User: The target is a PilZ domain-containing protein from unclassified Acidobacteriota.

Target sequence: MPEPNRRSSERRRVPRIKVDFPVTVNWGRKQYKWRAEEFSEYGILLVAPQKELVGQEISIQLTLEPPDTPLALQGMVVYSIAAGLGVRFKNVSPQQQAILTHYVQERGIGIAKPSSTKGKQPSA

Starting antibody, heavy (HC) and light (LC) variable domains, each numbered sequentially: VH: QVQLQQPGAELVKPGASVKLSCKASGYDFTKLPINWVKQRPGQGLEWIGNIFIPIIKIHYNEKFKNKATLTVDTSSSTAYMQLSSLTSDDSAVYYCANINAINDYWGQGTLVTVSA VL: DIVMTQAAPSVPVTPGESVSISCRSSKSFVSSNGNILLYWFLQRPGQSPQLLIYRVSDRYSGVPDRFSGSGSGTAFTLRISRVEAEDVGVYYCLQKGSRLYTFGAGTKLELK

Backbone model:
Amino acid sequence: MPEPNRRSSERRRVPRIKVDFPVTVNWGRKQYKWRAEEFSEYGILLVAPQKELVGQEISIQLTLEPPDTPLALQGMVVYSIAAGLGVRFKNVSPQQQAILTHYVQERGIGIAKPSSTKGKQPSA
Amino acid sequence: QVQLQQPGAELVKPGASVKLSCKASGYDFTKLPINWVKQRPGQGLEWIGNIFIPIIKIHYNEKFKNKATLTVDTSSSTAYMQLSSLTSDDSAVYYCANINAINDYWGQGTLVTVSA
Amino acid sequence: DIVMTQAAPSVPVTPGESVSISCRSSKSFVSSNGNILLYWFLQRPGQSPQLLIYRVSDRYSGVPDRFSGSGSGTAFTLRISRVEAEDVGVYYCLQKGSRLYTFGAGTKLELK
């Protein structure tokens, strides 16, 4: 069960989970204080009005419960919707990846079981 | 098969130290935490602390902060707990465990007996 | 620190009956995603503990559906329907909502 059935590369998708925590975003010399609404190992949805950031790289600072380690992440703003800005993480280190994965695994809705297709949330 | 292997017993004298081992196999040791849990005879479970191995981050129950020292050797997939200045109150079974929603494996426990 | 209280040290039960085991925390420990990381473990005589329920109500892999969890705020319940002889043991709640985990003192389920 801990190993979901396979091959070293079987990780295709993890669920997006609903969240509500503060995030500090830096873009150039500007700093924004926003909140996260959705979160996964690969990206974050920020409650933010700045549509002009689509296509731009930003830095993101946040802290996740256990192991309570602050994260400084890089990301690309890839879309804007009514709810906010969708951001894909870039250049994630192995240590950062472990923190993201641990958080989502403990809290994900429908954490994948072997061959489960209905328990996963597709990414937006 | 996933296993957390612990020695069955340790007999030690008061005032001494003991280093308990917990050897993992069957999964990637570097991706999951190891927790340590104390259980005195006929009593409940007591969390001592853990180590989140991917970044080597350690948390201790304040009660055990000056009693227990947690370490890991990632090359041997082994977690260790050293207990110092042993007294009869330290006589207990000590478990190592993941305590994780995806992968919850426990060792069989090491019975530490502190006897003059 | 979050204190976890299991008020009943033991609960007698007749096989086939349903029982509930209570656990209460000294304060709320809701995660930033709205989940409560409240776990239930069973320790059978002579064995290591095993996980039954995580996140208040989610069953761990392989756990029969006669085990269910519920609760909110600071009050949590493990329910066992149609108790079987193999369910004998001590049940512990655990909070993982902070970096410092805390077990309840345990509730022993005894036949008769």

Expert: Every structure and binding effect described here is computed, not measured.

User: The first trial is LC Y39W and R55E. Y39 hydrogen-bonds to target E106, and R55 rests against target R107. What happens?

Expert: The variant is far less likely to bind, by the model, and has no reliable pose. Tryptophan lacks tyrosine's hydroxyl, and the new glutamate may repel target E106. The starting design remains the template.

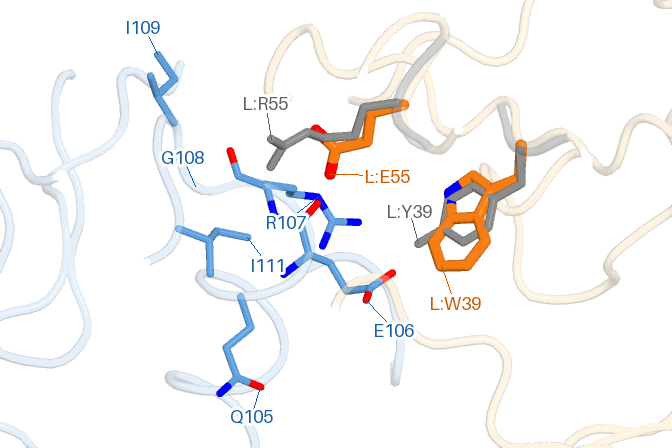
LC R55E and Y39W overlaid on the template's pose near target E106 and R107, with old side chains gray, new ones orange and target residues blue. Dashes in these pictures mark polar contacts in a single prediction; only those that persist from model to model count as bonds in the text.

User: Next come HC I102F and Y105F with LC R55N and S61N. I102 touches target Q105 and R55 target R107; the others make no steady contact.

Expert: These mutations are expected to reduce affinity and are dropped. The pose is uncertain, though asparagine may be too short to replace LC R55.

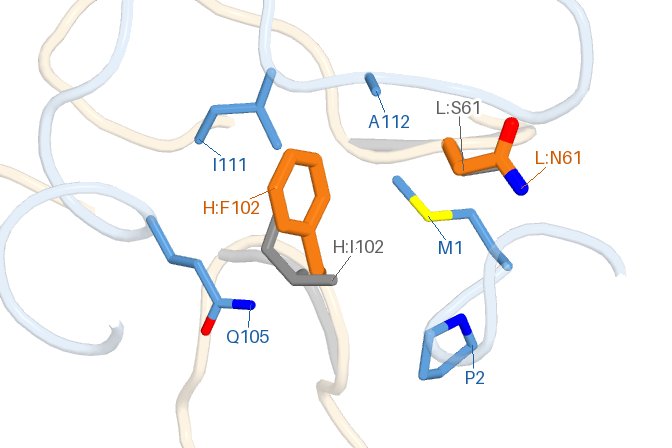
HC I102F and LC S61N overlaid on the template's pose, with target Q105 and I111.

User: What about HC I55S with LC S31A and S32R? On the target, I55 touches P67, T69, Q95 and I99, S31 hydrogen-bonds to R107, and S32 to D20, E65 and Y103.

Expert: Predicted affinity falls sharply, with no dependable pose, so the template stays. Losing hydrophobic packing and serine hydroxyls together may be too costly.

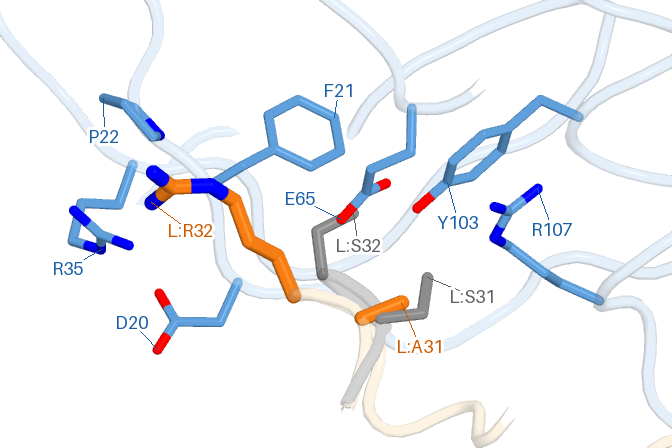
LC S32R and S31A overlaid on the template's pose near target E65 and R107.

User: Suppose LC S32R comes with LC N33D, LC N35T and HC N100H. Both LC asparagines hydrogen-bond to target R107's backbone, and N100 to target E106.

Expert: This is expected to enhance affinity and becomes the template. In a shifted pose, LC R32 forms a salt bridge with target E65. LC D33 forms another with target R107, which LC T35 also touches, and HC H100 hydrogen-bonds to target H102. Complementary charges probably help, though no mutation is isolated.

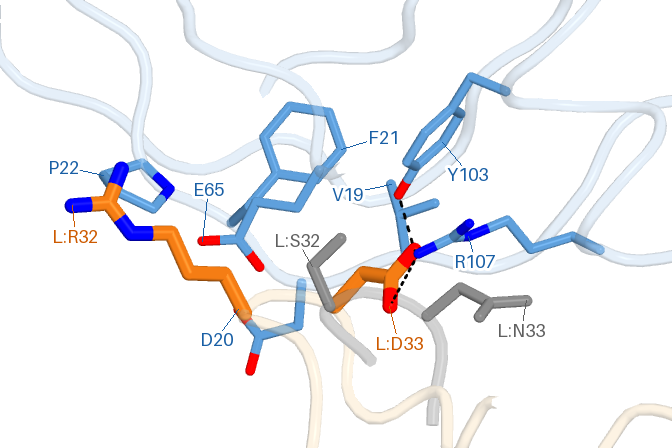
LC S32R and N33D near target E65, Y103 and R107.

User: And LC Y54F with S61T? Framework residue Y54 now touches target I111, while S61 has no steady partner.

Expert: Predicted affinity is about unchanged, and so the template stays. LC F54 lies against target G108 and I111, suggesting the hydroxyl is dispensable, and LC T61 gains no contact.

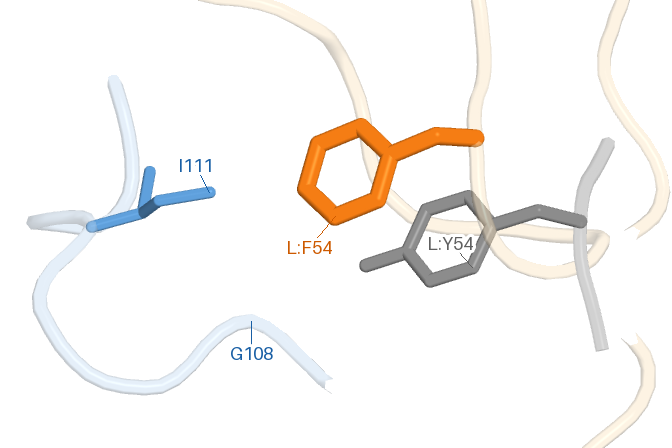
LC Y54F beside target G108 and I111.

User: How do HC L32Y with LC R55Y and S61D fare? L32 grazes target Q105, and R55 hydrogen-bonds to target R107's backbone.

Expert: By the model, the variant is much less likely to bind, and it is discarded. No pose is trustworthy, but a rigid ring may poorly replace arginine's flexible hydrogen-bond donor.

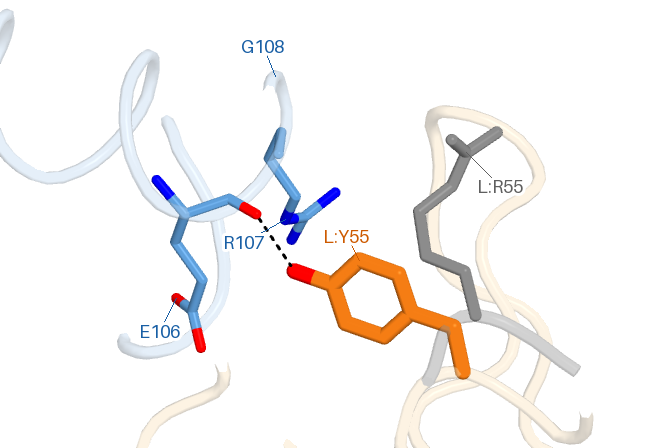
LC R55Y near target E106, R107 and G108.

User: Another trial combines HC F52V and P54L with the LC reversions D33N and T35N. On the target, F52 touches I99 and H102, P54 touches A98, and D33 and T35 meet R107.

Expert: A large loss of affinity is expected, with no settled pose, and the template stands. Removing both an aromatic ring against the target helix and a salt bridge may explain it.

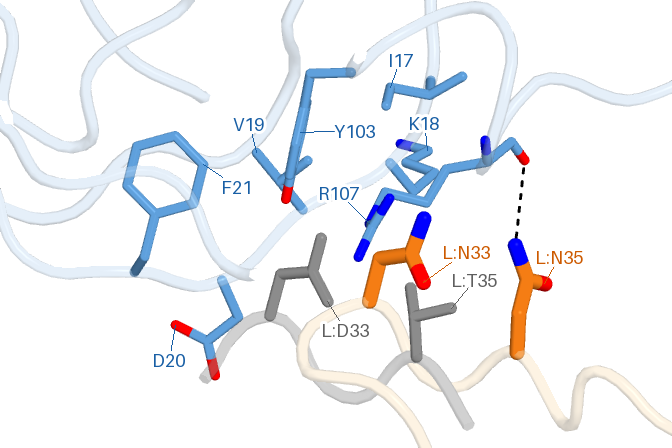
LC D33N and T35N near target V19, Y103 and R107.

User: What of HC K31R, P33L and K57N? K31 has no steady contact, P33 touches target H102, and K57 brushes target T69.

Expert: This variant is more likely to bind, by the model, and takes over as template. The pose shifts: HC R31 reaches target A98, HC L33 spans target P67 and H102, and HC N57 hydrogen-bonds to target D68's backbone. Fuller packing between the target's loop and helix may contribute.

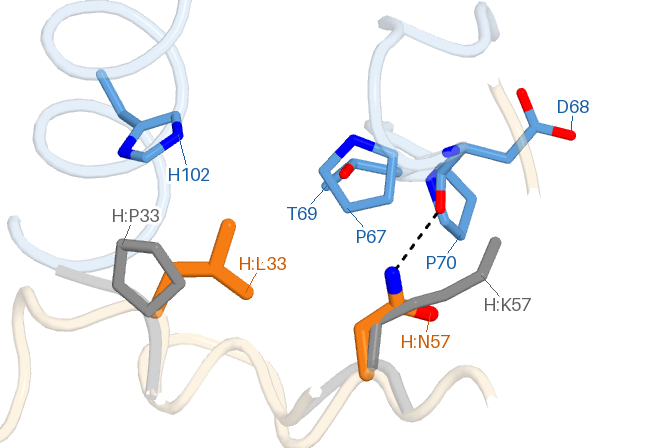
HC K57N and P33L near target P67, D68 and H102, with the earlier binder overlaid on the new pose.

User: Now HC N50A with LC R32L, T35M and K96Q. N50 skims target P67 and T35 touches target R107, while R32 and K96 form salt bridges with target E65 and E106.

Expert: These are expected to reduce affinity greatly and are not kept. The pose is unresolved, but removing two positive charges facing glutamates is a plausible cause.

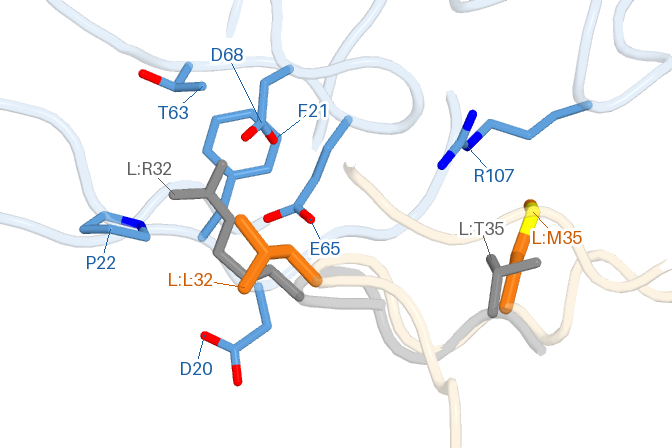
LC R32L and T35M near target E65 and R107.

User: Consider HC P54N with LC R32M, Y39L and R55K. On the target, P54 touches Q95, A98 and I99, while the LC residues bond to E65, E106 and R107, respectively.

Expert: The model makes binding less likely, so the template holds. In a shifted pose, HC N54 retains only target Q95, LC M32 loses the salt bridge, and LC L39 loses target E106. LC K55 keeps the backbone bond, which apparently cannot compensate.

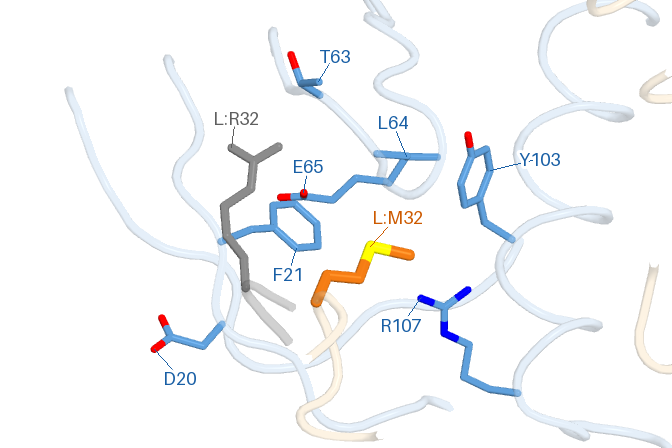
LC R32M near target D20, F21 and L64.

User: What if LC Y39H and R55H replace the partners of target E106 and R107?

Expert: Affinity is expected to drop steeply, and neither is adopted. LC H39 hardly reaches target E106, and LC H55 bonds to that residue's backbone instead of R107's. Histidine may be too short at either position.

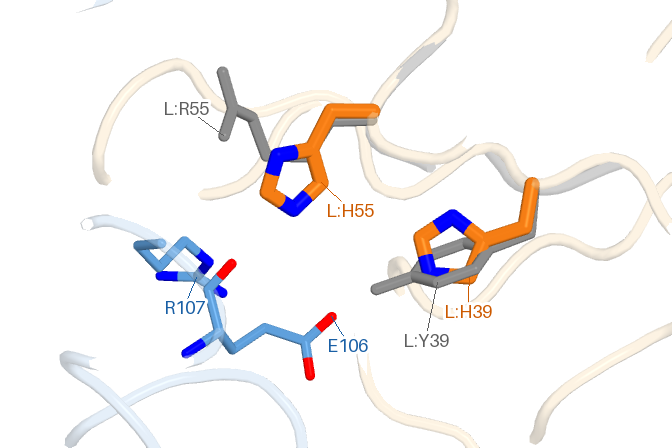
LC R55H and Y39H near target E106 and R107, with the earlier binder overlaid on the new pose.

User: Take HC I102L with LC Y39M and S98D. I102 touches target Q105, Y39 bonds to target E106, and S98 meets target E65 and D68.

Expert: The variant is less likely to bind, by the model, and is set aside. As the pose shifts, HC L102 adds target G110 and I111, but LC M39 loses the hydrogen bond and LC D98 only grazes target P66. The acidic target loop may repel aspartate.

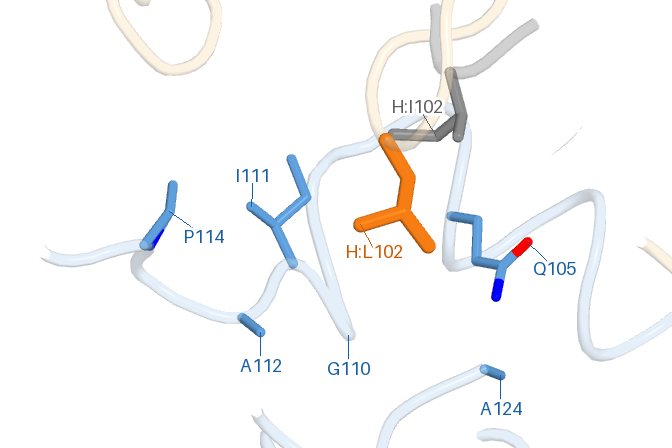
HC I102L beside target Q105, G110 and I111.

User: How about HC N57K and A101H with LC R32G and Y101K? On the target, N57 bonds to D68's backbone, A101 touches E106, R32 pairs with E65, and Y101 brushes P66 and P67.

Expert: The set is expected to reduce affinity severely, leaving the template in place. The pose moves, and HC H101 bonds to target Q105's backbone. That gain seems outweighed by losing the HC N57 hydrogen bond and LC R32 salt bridge.

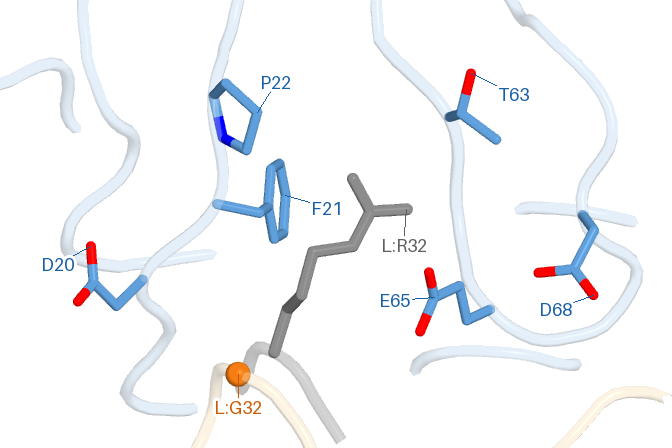
LC R32G near target D20 and E65.

User: Then there are HC I55V, I102K and N103R with LC S31K. On the target, I55 touches P70 and I99, I102 touches Q105, and S31 skims E65, P66 and R107. N103 has no steady partner.

Expert: Together they are expected to enhance affinity, and all enter the template. In a shifted pose, HC V55 touches target T69 and I99, HC K102 stays against target Q105, and HC R103 hydrogen-bonds to it. LC K31 forms a salt bridge with target E65. The added polar bonds probably help.

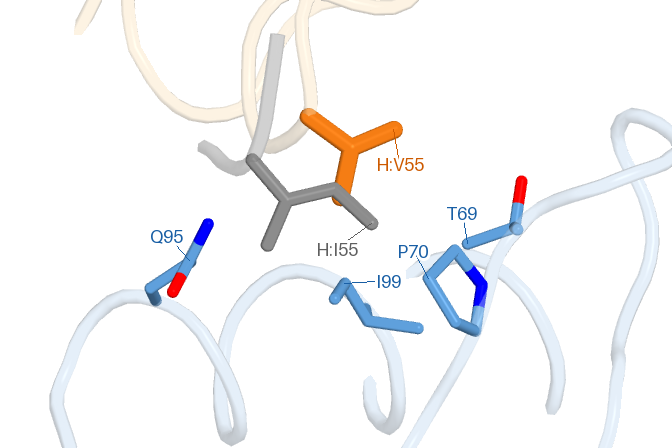
HC I55V beside target T69 and I99.

User: What follows from HC P54Q and A101E with LC R99S? P54 meets target Q95 and A98, A101 sits against target E106, and R99 forms a salt bridge with target D68.

Expert: Binding becomes far less likely, by the model, with no credible pose, so the template stays. Placing glutamate beside glutamate while removing a salt bridge probably spoils the charge match.

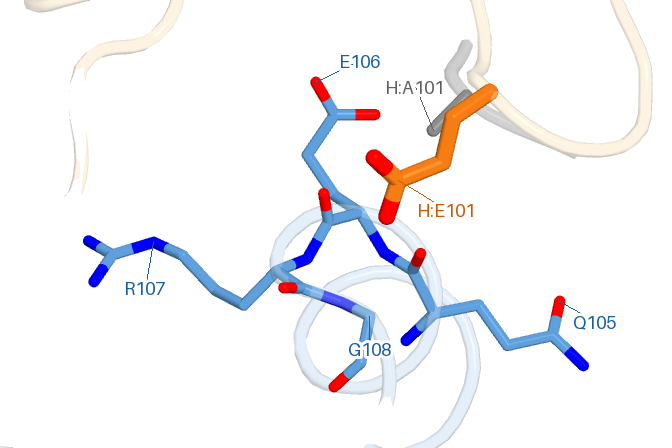
HC A101E overlaid on the template's pose near target E106.

User: And LC D58N with L100A, where neither original residue steadily touches the target?

Expert: The pair is expected to enhance affinity and joins the template. Neither new residue gains a contact, and HC N57 loses a hydrogen bond to target T69, so the contacts don't explain the result.

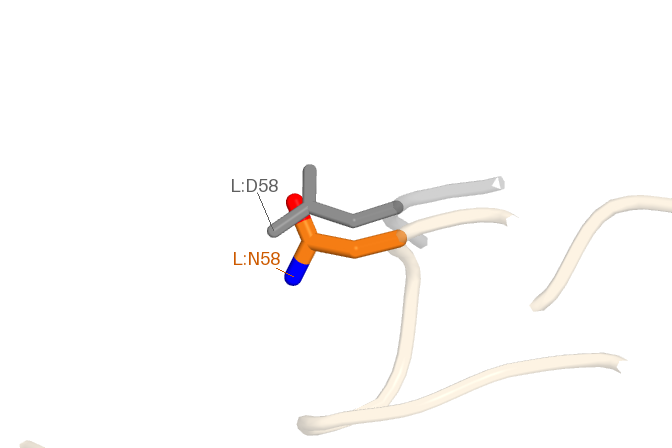
LC D58N, with no target residue close enough to draw.

User: What about HC L33Y, A101Y and K102F with LC K31Q? On the target, L33 touches P66 and H102, A101 meets E106, K102 touches Q105, and K31 pairs with E65.

Expert: A large reduction in affinity is predicted, and the template is retained. The pose shifts, HC Y33 trades its partners for target P67, and HC F102 scarcely meets target Q105. LC Q31 hydrogen-bonds to target R107 but forfeits the salt bridge. Three added rings may also crowd the interface.

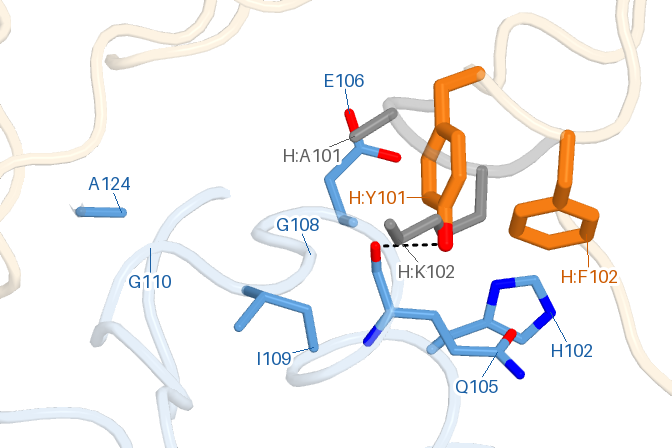
HC K102F and A101Y near target Q105 and E106.

User: Which design is best overall, and what does this target want?

Expert: The template that gained LC D58N and L100A is far more likely to bind than the start, by the model, and its predicted interface is confident.

Final sequence: VH: QVQLQQPGAELVKPGASVKLSCKASGYDFTRLLINWVKQRPGQGLEWIGNIFIPVINIHYNEKFKNKATLTVDTSSSTAYMQLSSLTSDDSAVYYCANIHAKRDYWGQGTLVTVSA VL: DIVMTQAAPSVPVTPGESVSISCRSSKSFVKRDGTILLYWFLQRPGQSPQLLIYRVSNRYSGVPDRFSGSGSGTAFTLRISRVEAEDVGVYYCLQKGSRAYTFGAGTKLELK

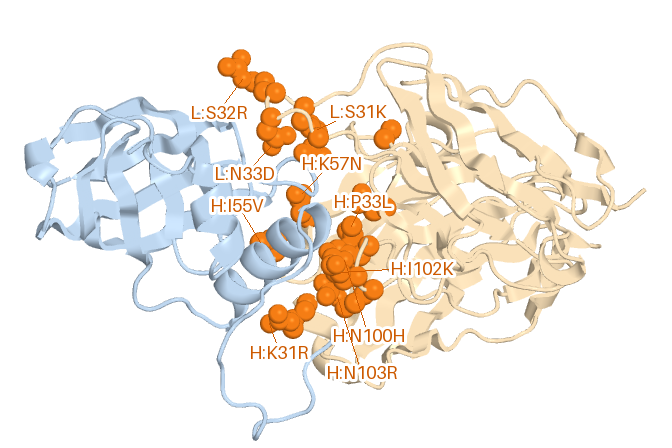
The final complex, target pale blue and binder pale orange, with side chains that differ from the start as orange spheres.

The predictions favor complementary charges: positive LC K31, R32, K96 and R99 facing target E65, D20, E106 and D68, respectively, and negative LC D33 facing target R107. LC R32 has switched partners from E65 and now also lies near the like-charged target R35.

They favor LC Y39 and R55 as hydrogen-bond donors to target E106 and R107, since every trial replacing either fares worse. Hydrophobic HC L33, F52, P54 and V55 cover target P66, T69, A98, I99 and H102. Polar HC N57 bonds to the target loop's backbone, and HC H100 and R103 engage the helix around target Q105.

Because mutations come in groups, individual effects remain inferences. Still, the predictions argue against breaking salt bridges, placing acids near target E65, D68 or E106, and enlarging HC A101 or putting phenylalanine at HC 102.